# Replacements at the interface between a nanobody and cysteine dioxygenase

Target, cysteine dioxygenase from Rhodanobacteraceae: MYDALTPSIRAWSKRILQTIDACVRDHKQVDVDNVVSALSSVATWPGCPQSGMLFSAPITPAYRRIPLGVGTARNYEALLILWPPGHATPLHDHDGLWGMEFVLDGVLEVESFQLCPQPPVHLEHDHSLVVGVGDHIAFSQADYAHRCRNLSKTRQALSLHVYGGELNCYRSFTHDDGQWFSEFHRTTRDEATST

Starting nanobody: QVQLVESGGGVVQTGDSLMLSCTVSGHISSINYMGWFRQTPRKQREFVAAIKRNSHMTIYGNSVKGRFTVSRDNAKNMVYLRMNSLKPEDTAVYFCAVSFTGGNYIVRPERVDYWGQGTQVTVSS

The predicted pose of the binder on its target:
Amino acid sequence: MYDALTPSIRAWSKRILQTIDACVRDHKQVDVDNVVSALSSVATWPGCPQSGMLFSAPITPAYRRIPLGVGTARNYEALLILWPPGHATPLHDHDGLWGMEFVLDGVLEVESFQLCPQPPVHLEHDHSLVVGVGDHIAFSQADYAHRCRNLSKTRQALSLHVYGGELNCYRSFTHDDGQWFSEFHRTTRDEATST
Amino acid sequence: QVQLVESGGGVVQTGDSLMLSCTVSGHISSINYMGWFRQTPRKQREFVAAIKRNSHMTIYGNSVKGRFTVSRDNAKNMVYLRMNSLKPEDTAVYFCAVSFTGGNYIVRPERVDYWGQGTQVTVSS
Repeated sequence: MYDALTPSIRAWSKRILQTIDACVRDHKQVDVDNVVSALSSVATWPGCPQSGMLFSAPITPAYRRIPLGVGTARNYEALLILWPPGHATPLHDHDGLWGMEFVLDGVLEVESFQLCPQPPVHLEHDHSLVVGVGDHIAFSQADYAHRCRNLSKTRQALSLHVYGGELNCYRSFTHDDGQWFSEFHRTTRDEATST
Repeated sequence: QVQLVESGGGVVQTGDSLMLSCTVSGHISSINYMGWFRQTPRKQREFVAAIKRNSHMTIYGNSVKGRFTVSRDNAKNMVYLRMNSLKPEDTAVYFCAVSFTGGNYIVRPERVDYWGQGTQVTVSS
């Protein structure tokens, strides 16, 4: 499946990995703003995919996490997320990793929360964003959670995600009768493409 | 340098609407985000709303979402805050704020590169 990405998308992906590598190489603490700045024009780079043109052949619309690669020191991962019309994530965290999400096609709504570290678990809604092509979100603190939604009822969306490690697990959160609850999840991914 | 001049503050009643304006002048080509913060005497500056200069991306603080609208007119180098359904807790000095390219989006005071002088909004009960 992922060997079927077009050559231009594979070149675009390689440029992303090389760019992130240059930003994170030999740093104990990654400057998230530096990585954001280096990727700020990613949607204008040659070969940037659209949601309907991601593979050489048509695919069925589904929520998919498509891996692009992992850093040489395994200190970041990059992936694409394909969003069916109207798809929403649960409110979730990122296992304490920093991250950033660039919209490549379509529009996402992001509701950002602050996760309070002391038990019992609770979250406070901080701000909301509407993020279109060429725009991004980023977070650098472990106390961050968010909920994302494709705003279109009829069109797919596509986003580039970069996390400060392999995001293998996360928590989701629900609020019921004045109490917060959390649930642990393992991340699923489509099979990795060739390097 | 960038200079920011707010206008439109005043005294209003609970439930009223008010529109703030900010004139942006100087070296504007580096500006990425334009927006509004507010401050009461006992608190640090609170993010209100922002808009990206070169896109339609908007950001709203939780306390104002659904009541306030940020907008811009790049031809006039203006950013606006329309405040509807005003409450006494909206009483504050409102500051126009900008941040440059190379930073993340402007939801914390530490990300602000230039501040306006502020305009007082007072909402009576």

The site centres on the target strands spanning His125 to Phe139, together with a helix that carries Asp33, Val36 and Ser37. The binder's CDR2 and adjoining framework form backbone hydrogen bonds with target Asp126, Ser128 and Val130, while CDR3 reaches from the strands to the helix. Binder Lys52, Lys65, Arg108 and Arg111 form salt bridges with target Asp135, Glu109, Asp126 and Asp33, respectively.

Numbering is sequential along each chain and follows no antibody scheme. All structures are computer models, and every binding effect is predicted from them rather than measured.

## 1. Binder positions 58 and 103

The first mutant has valine in place of Thr58, whose backbone bonds to target Val130, and threonine in place of Gly103, which grazes target Ser37. It is predicted to bind better than the start and becomes the running best.

Val58 keeps the backbone bond and also packs against Val130, while Thr103 meets target Val36. Added nonpolar contact probably helps, though neither replacement can be credited alone.

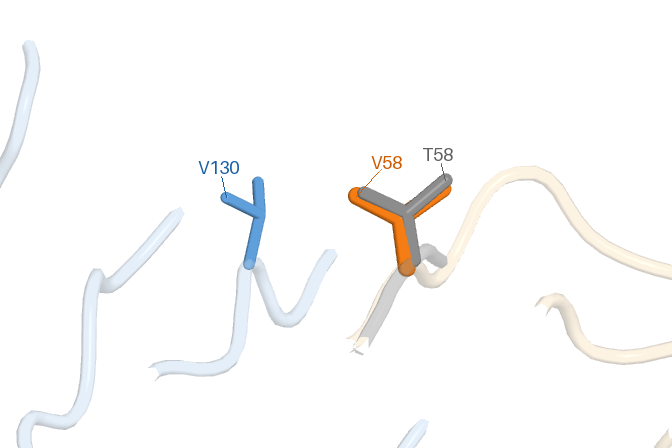
Valine (orange) in place of Thr58 (gray), beside target Val130 (blue). The close-ups each come from a single predicted structure, whose polar contacts are dashed; a bond that most other predictions lack is treated as absent in the text.

## 2. Binder positions 102 and 105

Serine goes in place of Gly102, which brushes target His136, and phenylalanine in place of Tyr105, which now rests on target Ala138. Predicted binding is about the same, so the running best stands.

Ser102 hydrogen-bonds to target Asp33 and His136, and Phe105 contacts target Val32, Ala138 and Phe139. Binder Val58 loses its hold on target Val130, which may cancel these gains.

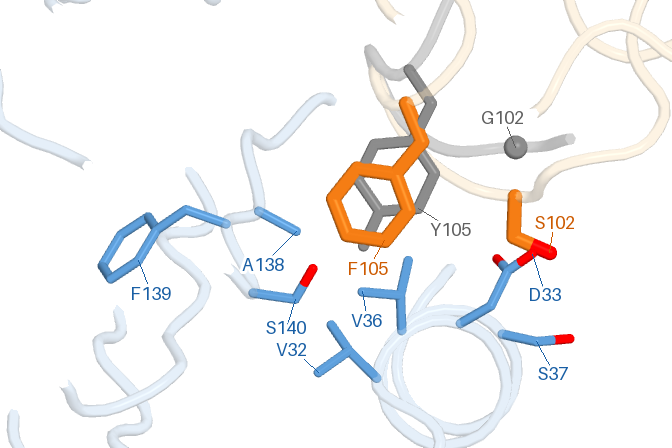
Serine in place of Gly102 and phenylalanine in place of Tyr105, with target Asp33, Ser37, Ala138 and Phe139.

## 3. Binder positions 105 and 108

This mutant carries lysine in place of Tyr105, which lies against target Ala138, and leucine in place of Arg108, now only skimming target Gln141. It is predicted to bind about equally well and is not kept.

Lys105 just reaches target Asp33 and Ser140, and Leu108 has no lasting partner. Neither old side chain seems essential at this stage.

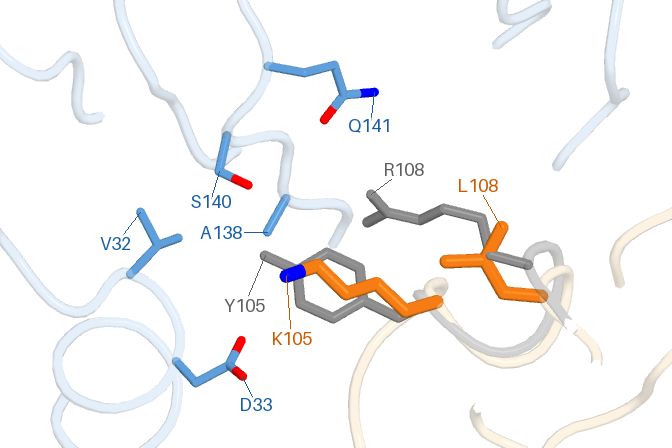
Lysine in place of Tyr105 and leucine in place of Arg108, with target Asp33, Ala138, Ser140 and Gln141.

## 4. Binder positions 58 and 102

Threonine returns in place of Val58, the partner of target Val130, alongside phenylalanine in place of Gly102, near target His136. The pair is predicted to bind worse and is dropped.

Phe102 contacts target Ser37 and bonds to His136 through its backbone. Thr58 keeps its backbone bond but loses the packing. Either that loss or the ring's bulk could be responsible.

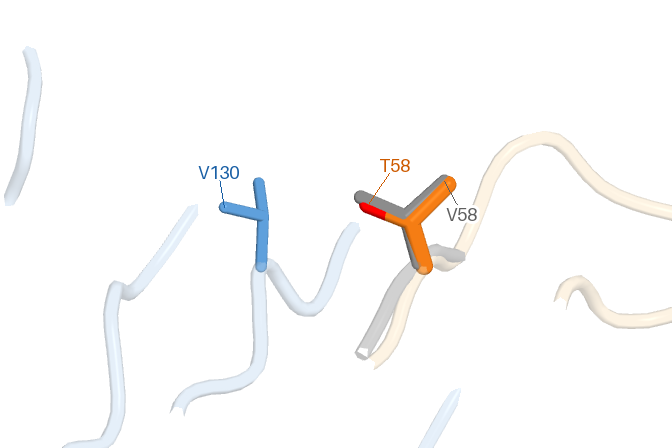
Threonine in place of Val58, beside target Val130.

## 5. Binder positions 57 and 104

The replacements are tyrosine in place of Met57, which touches target Leu129, Val131 and Asp135, and serine in place of Asn104, which touches target Leu129 and Ile137 and bonds to the Ala138 backbone. The mutant is predicted to bind far worse.

No reliable binding arrangement emerges. A rigid ring may fit poorly where flexible methionine lies, and serine may be too short to stand in for asparagine.

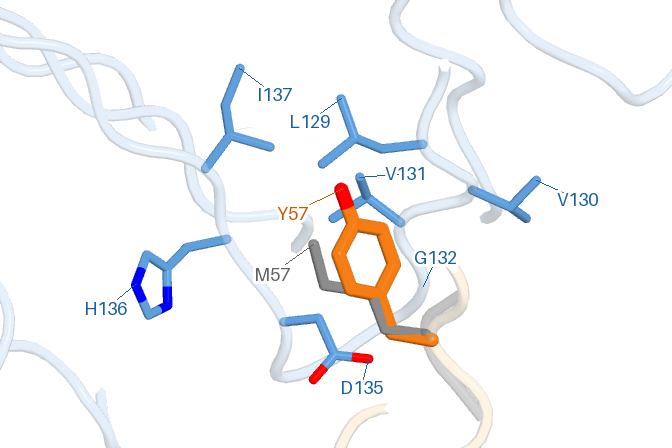
Tyrosine in place of Met57, overlaid on the earlier pose, with target Leu129, Val131 and Asp135.

## 6. Binder position 108

With serine in place of Arg108, which only brushes target Gln141, the nanobody is predicted to bind worse.

Ser108 makes no stable contact, and binder Met57 and Asn104 lose their packing against target Leu129, although binder Tyr105 gains some. The effect may be indirect, through the way CDR3 sits.

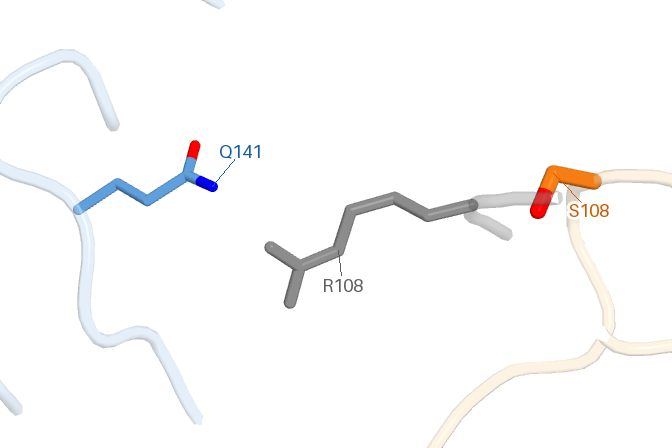
Serine in place of Arg108, with target Gln141.

## 7. Binder position 108

Here the replacement is tyrosine in place of Arg108, again starting from a faint contact with target Gln141. This mutant is predicted to bind far worse than the running best.

Tyr108 grazes target Asp126, and the contacts do not explain so large a drop.

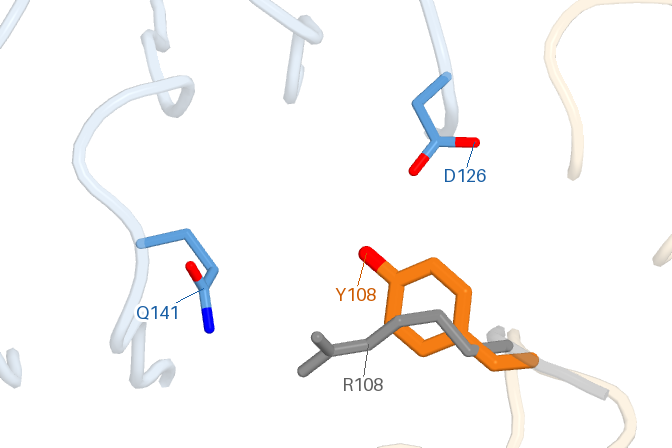
Tyrosine in place of Arg108, with target Asp126 and Gln141.

## 8. Binder position 103

Aspartate in place of Thr103, which leans on target Val36, gives a mutant that is predicted to bind worse.

The packing disappears, and the new carboxylate sits close to target Asp33. Repulsion between the negative charges is a likely cause.

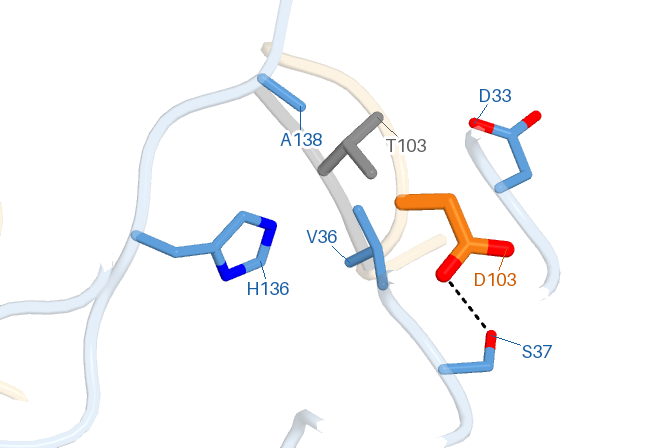
Aspartate in place of Thr103, with target Asp33 and Val36.

## 9. Binder position 102

Leucine goes in place of Gly102, which hardly reaches target His136. The mutant is predicted to bind better, and Leu102 joins Val58 and Thr103 in the running best.

Leu102 settles against target Ser37, and binder Thr103 gains packing against His136. Leucine plausibly fills space beside the helix that glycine leaves empty.

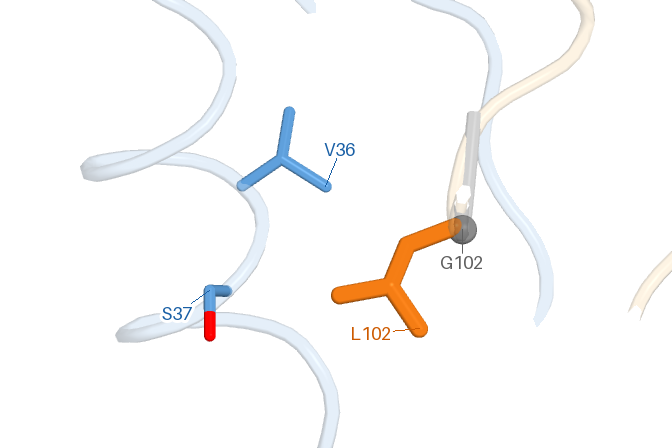
Leucine in place of Gly102, with target Val36 and Ser37.

## 10. Binder positions 58 and 108

This mutant combines threonine in place of Val58, which touches target Val130, with leucine in place of Arg108, which in the new running best forms a salt bridge with target Asp126. Predicted binding hardly changes, and neither replacement is kept.

Both the Val130 packing and the salt bridge disappear, suggesting that neither is indispensable.

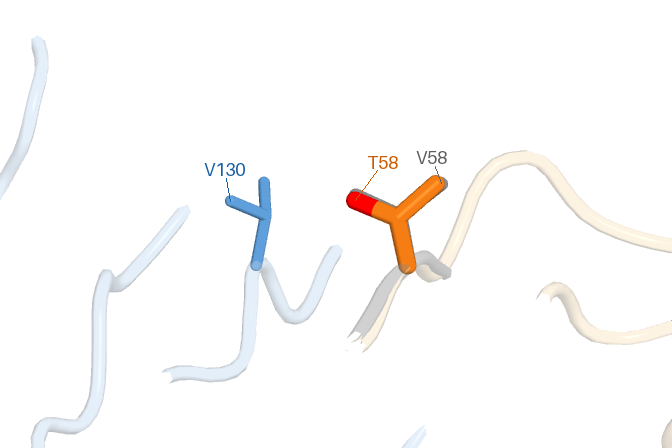
Threonine in place of Val58, next to target Val130.

## 11. Binder position 107

Glycine goes in place of Val107, which lies against target His127. The resulting nanobody is predicted to bind far worse.

Gly107 only skims target Asp126 and His127, and binder Val58 loses both its backbone bond and its packing with target Val130. Removing the side chain probably loosens CDR3 and shifts the wider interface.

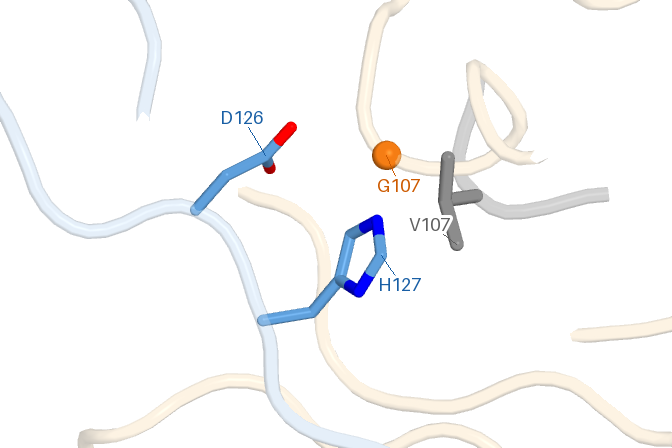
Glycine in place of Val107, with target Asp126 and His127.

## 12. Binder positions 52 and 102

Tyrosine in place of Lys52, the salt-bridge partner of target Asp135, comes with isoleucine in place of Leu102, which touches target Ser37. The combination is predicted to bind far worse.

Its placement on the target is uncertain. Losing the positive charge seems a likelier cause than reshaping an aliphatic side chain, but this mutant does not separate them.

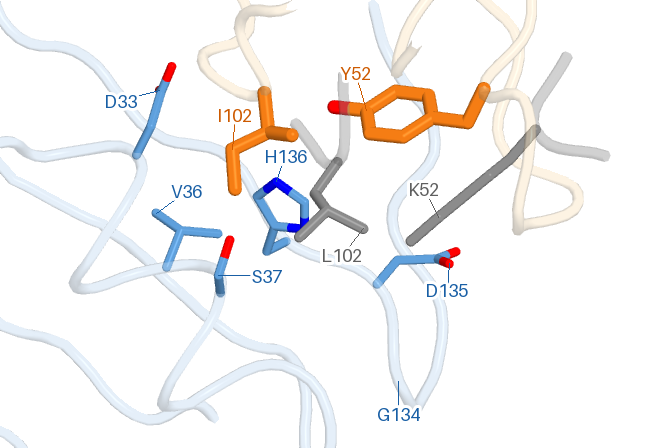
Tyrosine in place of Lys52 and isoleucine in place of Leu102, with target Ser37 and Asp135.

## 13. Binder position 105

With threonine in place of Tyr105, which now hydrogen-bonds to target Asp33, the mutant is predicted to bind worse.

Thr105 finds no steady partner. It retains a hydroxyl group but is probably too short to reach Asp33.

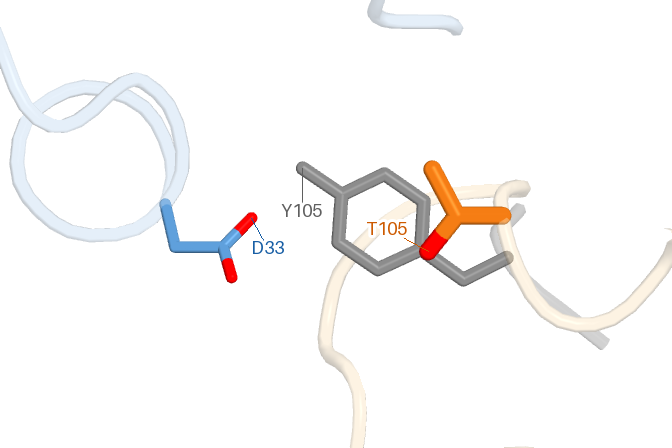
Threonine in place of Tyr105, with target Asp33.

## 14. Binder positions 102 and 107

Arginine goes in place of Leu102, beside target Ser37, and asparagine in place of Val107, which rests on target His127. This pair is predicted to bind far worse.

The complex cannot be modelled with confidence. Both replacements put polar groups where nonpolar side chains packed, and either might unseat the loop.

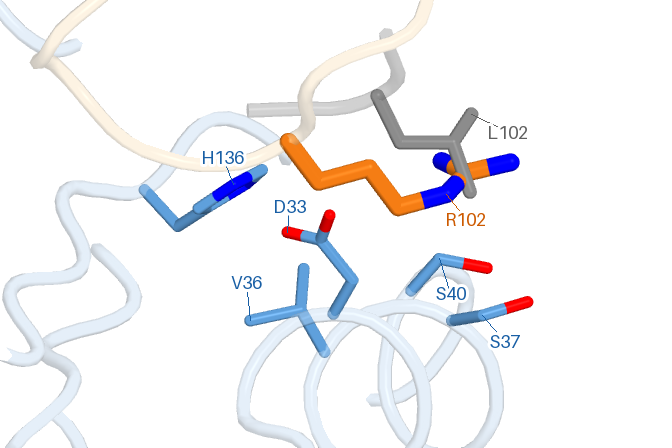
Arginine in place of Leu102, with target Asp33, Val36, Ser37 and Ser40.

## 15. Binder position 52

The sole replacement is asparagine in place of Lys52, which pairs with target Asp135. The nanobody is predicted to bind far worse.

There is no dependable model of the new contacts. Asparagine is shorter and uncharged, so loss of the salt bridge is the likely reason, as it may be with tyrosine here.

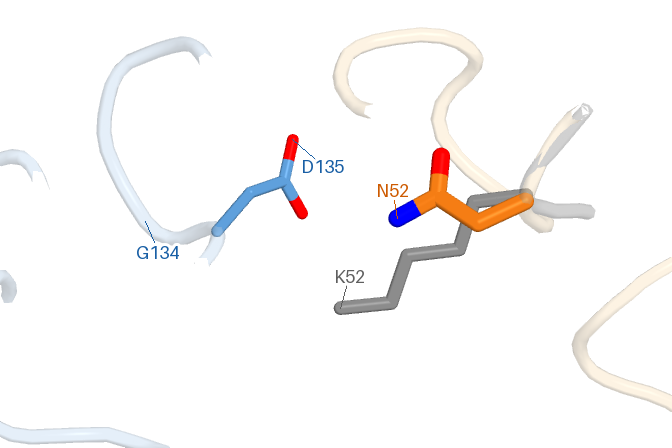
Asparagine in place of Lys52, overlaid on the earlier pose, with target Gly134 and Asp135.

## 16. Binder positions 58 and 100

Threonine in place of Val58, the neighbour of target Val130, accompanies aspartate in place of Phe100, which has no consistent target contact. The mutant is predicted to bind worse.

Thr58 again gives up the packing, and Asp100 gains no partner. Since threonine is tolerated in mutant 10, aspartate may contribute, perhaps by disturbing CDR3.

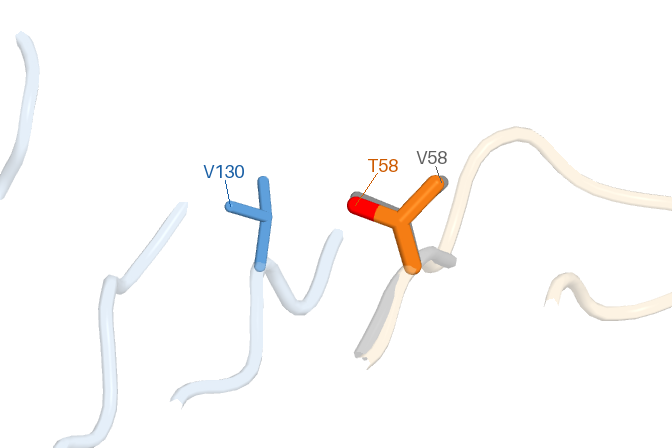
Threonine in place of Val58, with target Val130.

## 17. Binder positions 58 and 103

This mutant has serine in place of Val58, which holds target Val130, and glutamine in place of Thr103, which now packs and hydrogen-bonds with target His136. It is predicted to bind worse, leaving the running best unchanged.

Gln103 contacts target Val32, Asp33, Ala138 and Ser140, but the binder's backbone bonds to target Asp126, Ser128 and Val130 are lost. The new contacts apparently cannot make up for that pairing.

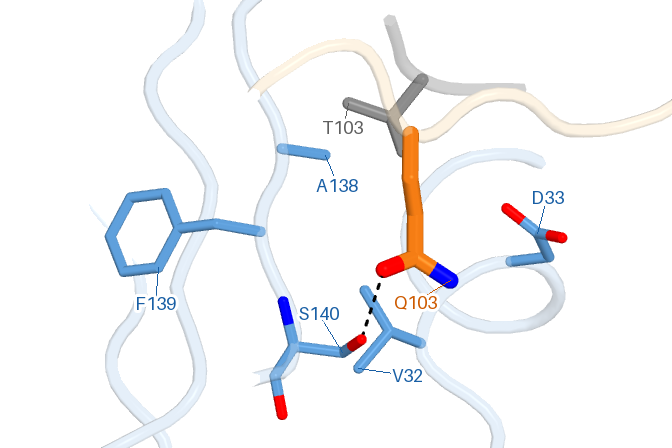
Glutamine in place of Thr103, with the old binder overlaid on the new pose, near target Val32, Asp33, Ala138 and Ser140.

## 18. Binder positions 54 and 105

Threonine goes in place of Asn54, which has no lasting target contact, and tryptophan in place of Tyr105, which bonds to target Asp33. The mutant is predicted to bind better and becomes the running best.

Trp105 also hydrogen-bonds to Asp33 while covering target Ala138 and Phe139, whereas Thr54 gains no contact. The indole's mix of broad surface and hydrogen-bond donor is the likelier explanation, although it is not tested alone.

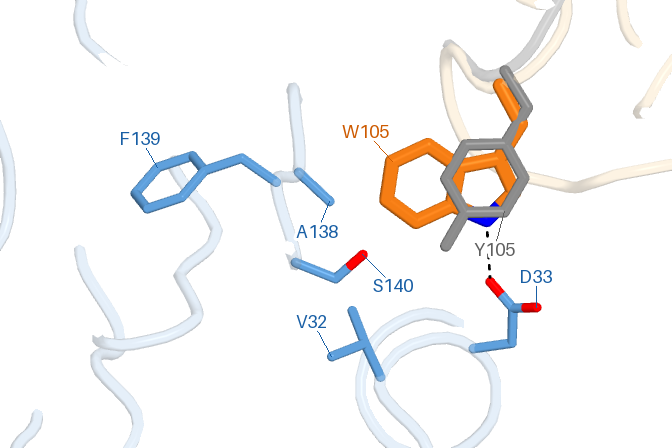
Tryptophan in place of Tyr105, with target Asp33, Ala138 and Phe139.

## The final design and what the target wants

The overall best is mutant 18, which carries Thr54, Val58, Leu102, Thr103 and Trp105 and is predicted to bind far better than the start, with a confidently modelled interface.

Final nanobody: QVQLVESGGGVVQTGDSLMLSCTVSGHISSINYMGWFRQTPRKQREFVAAIKRTSHMVIYGNSVKGRFTVSRDNAKNMVYLRMNSLKPEDTAVYFCAVSFTLTNWIVRPERVDYWGQGTQVTVSS

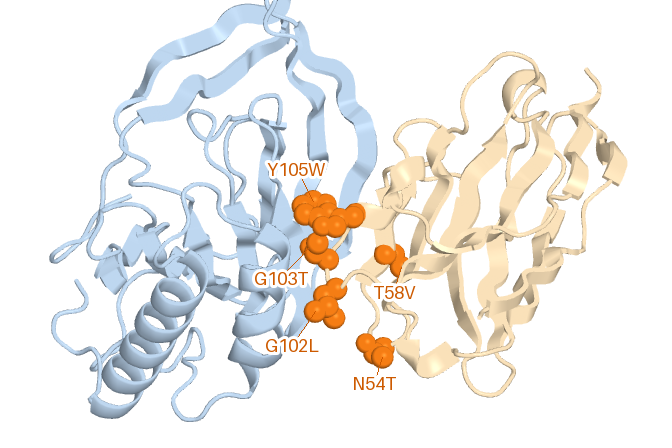
The final complex, with the target pale blue, the binder pale orange and the side chains that differ from the start as orange spheres.

Along the strands, the predictions favor backbone pairing of binder positions 58, 60 and 62 with target Val130, Ser128 and Asp126. They strongly favor keeping binder Lys52 opposite target Asp135 and binder Val107 against target His127. Support for binder Met57, Val58 and Asn104 comes only from paired replacements.

Toward the helix, they favor leucine at binder position 102 against target Ser37, a small uncharged residue such as threonine at 103, and a large aromatic hydrogen-bond donor at 105.

The changes to avoid are removing the charge at binder position 52, removing the side chain at 107, adding a negative charge near target Asp33, and trading strand pairing for new loop contacts. Binder Arg108 also deserves care despite its shifting contacts: leucine is tolerated in paired replacements, but serine and especially tyrosine lower predicted binding.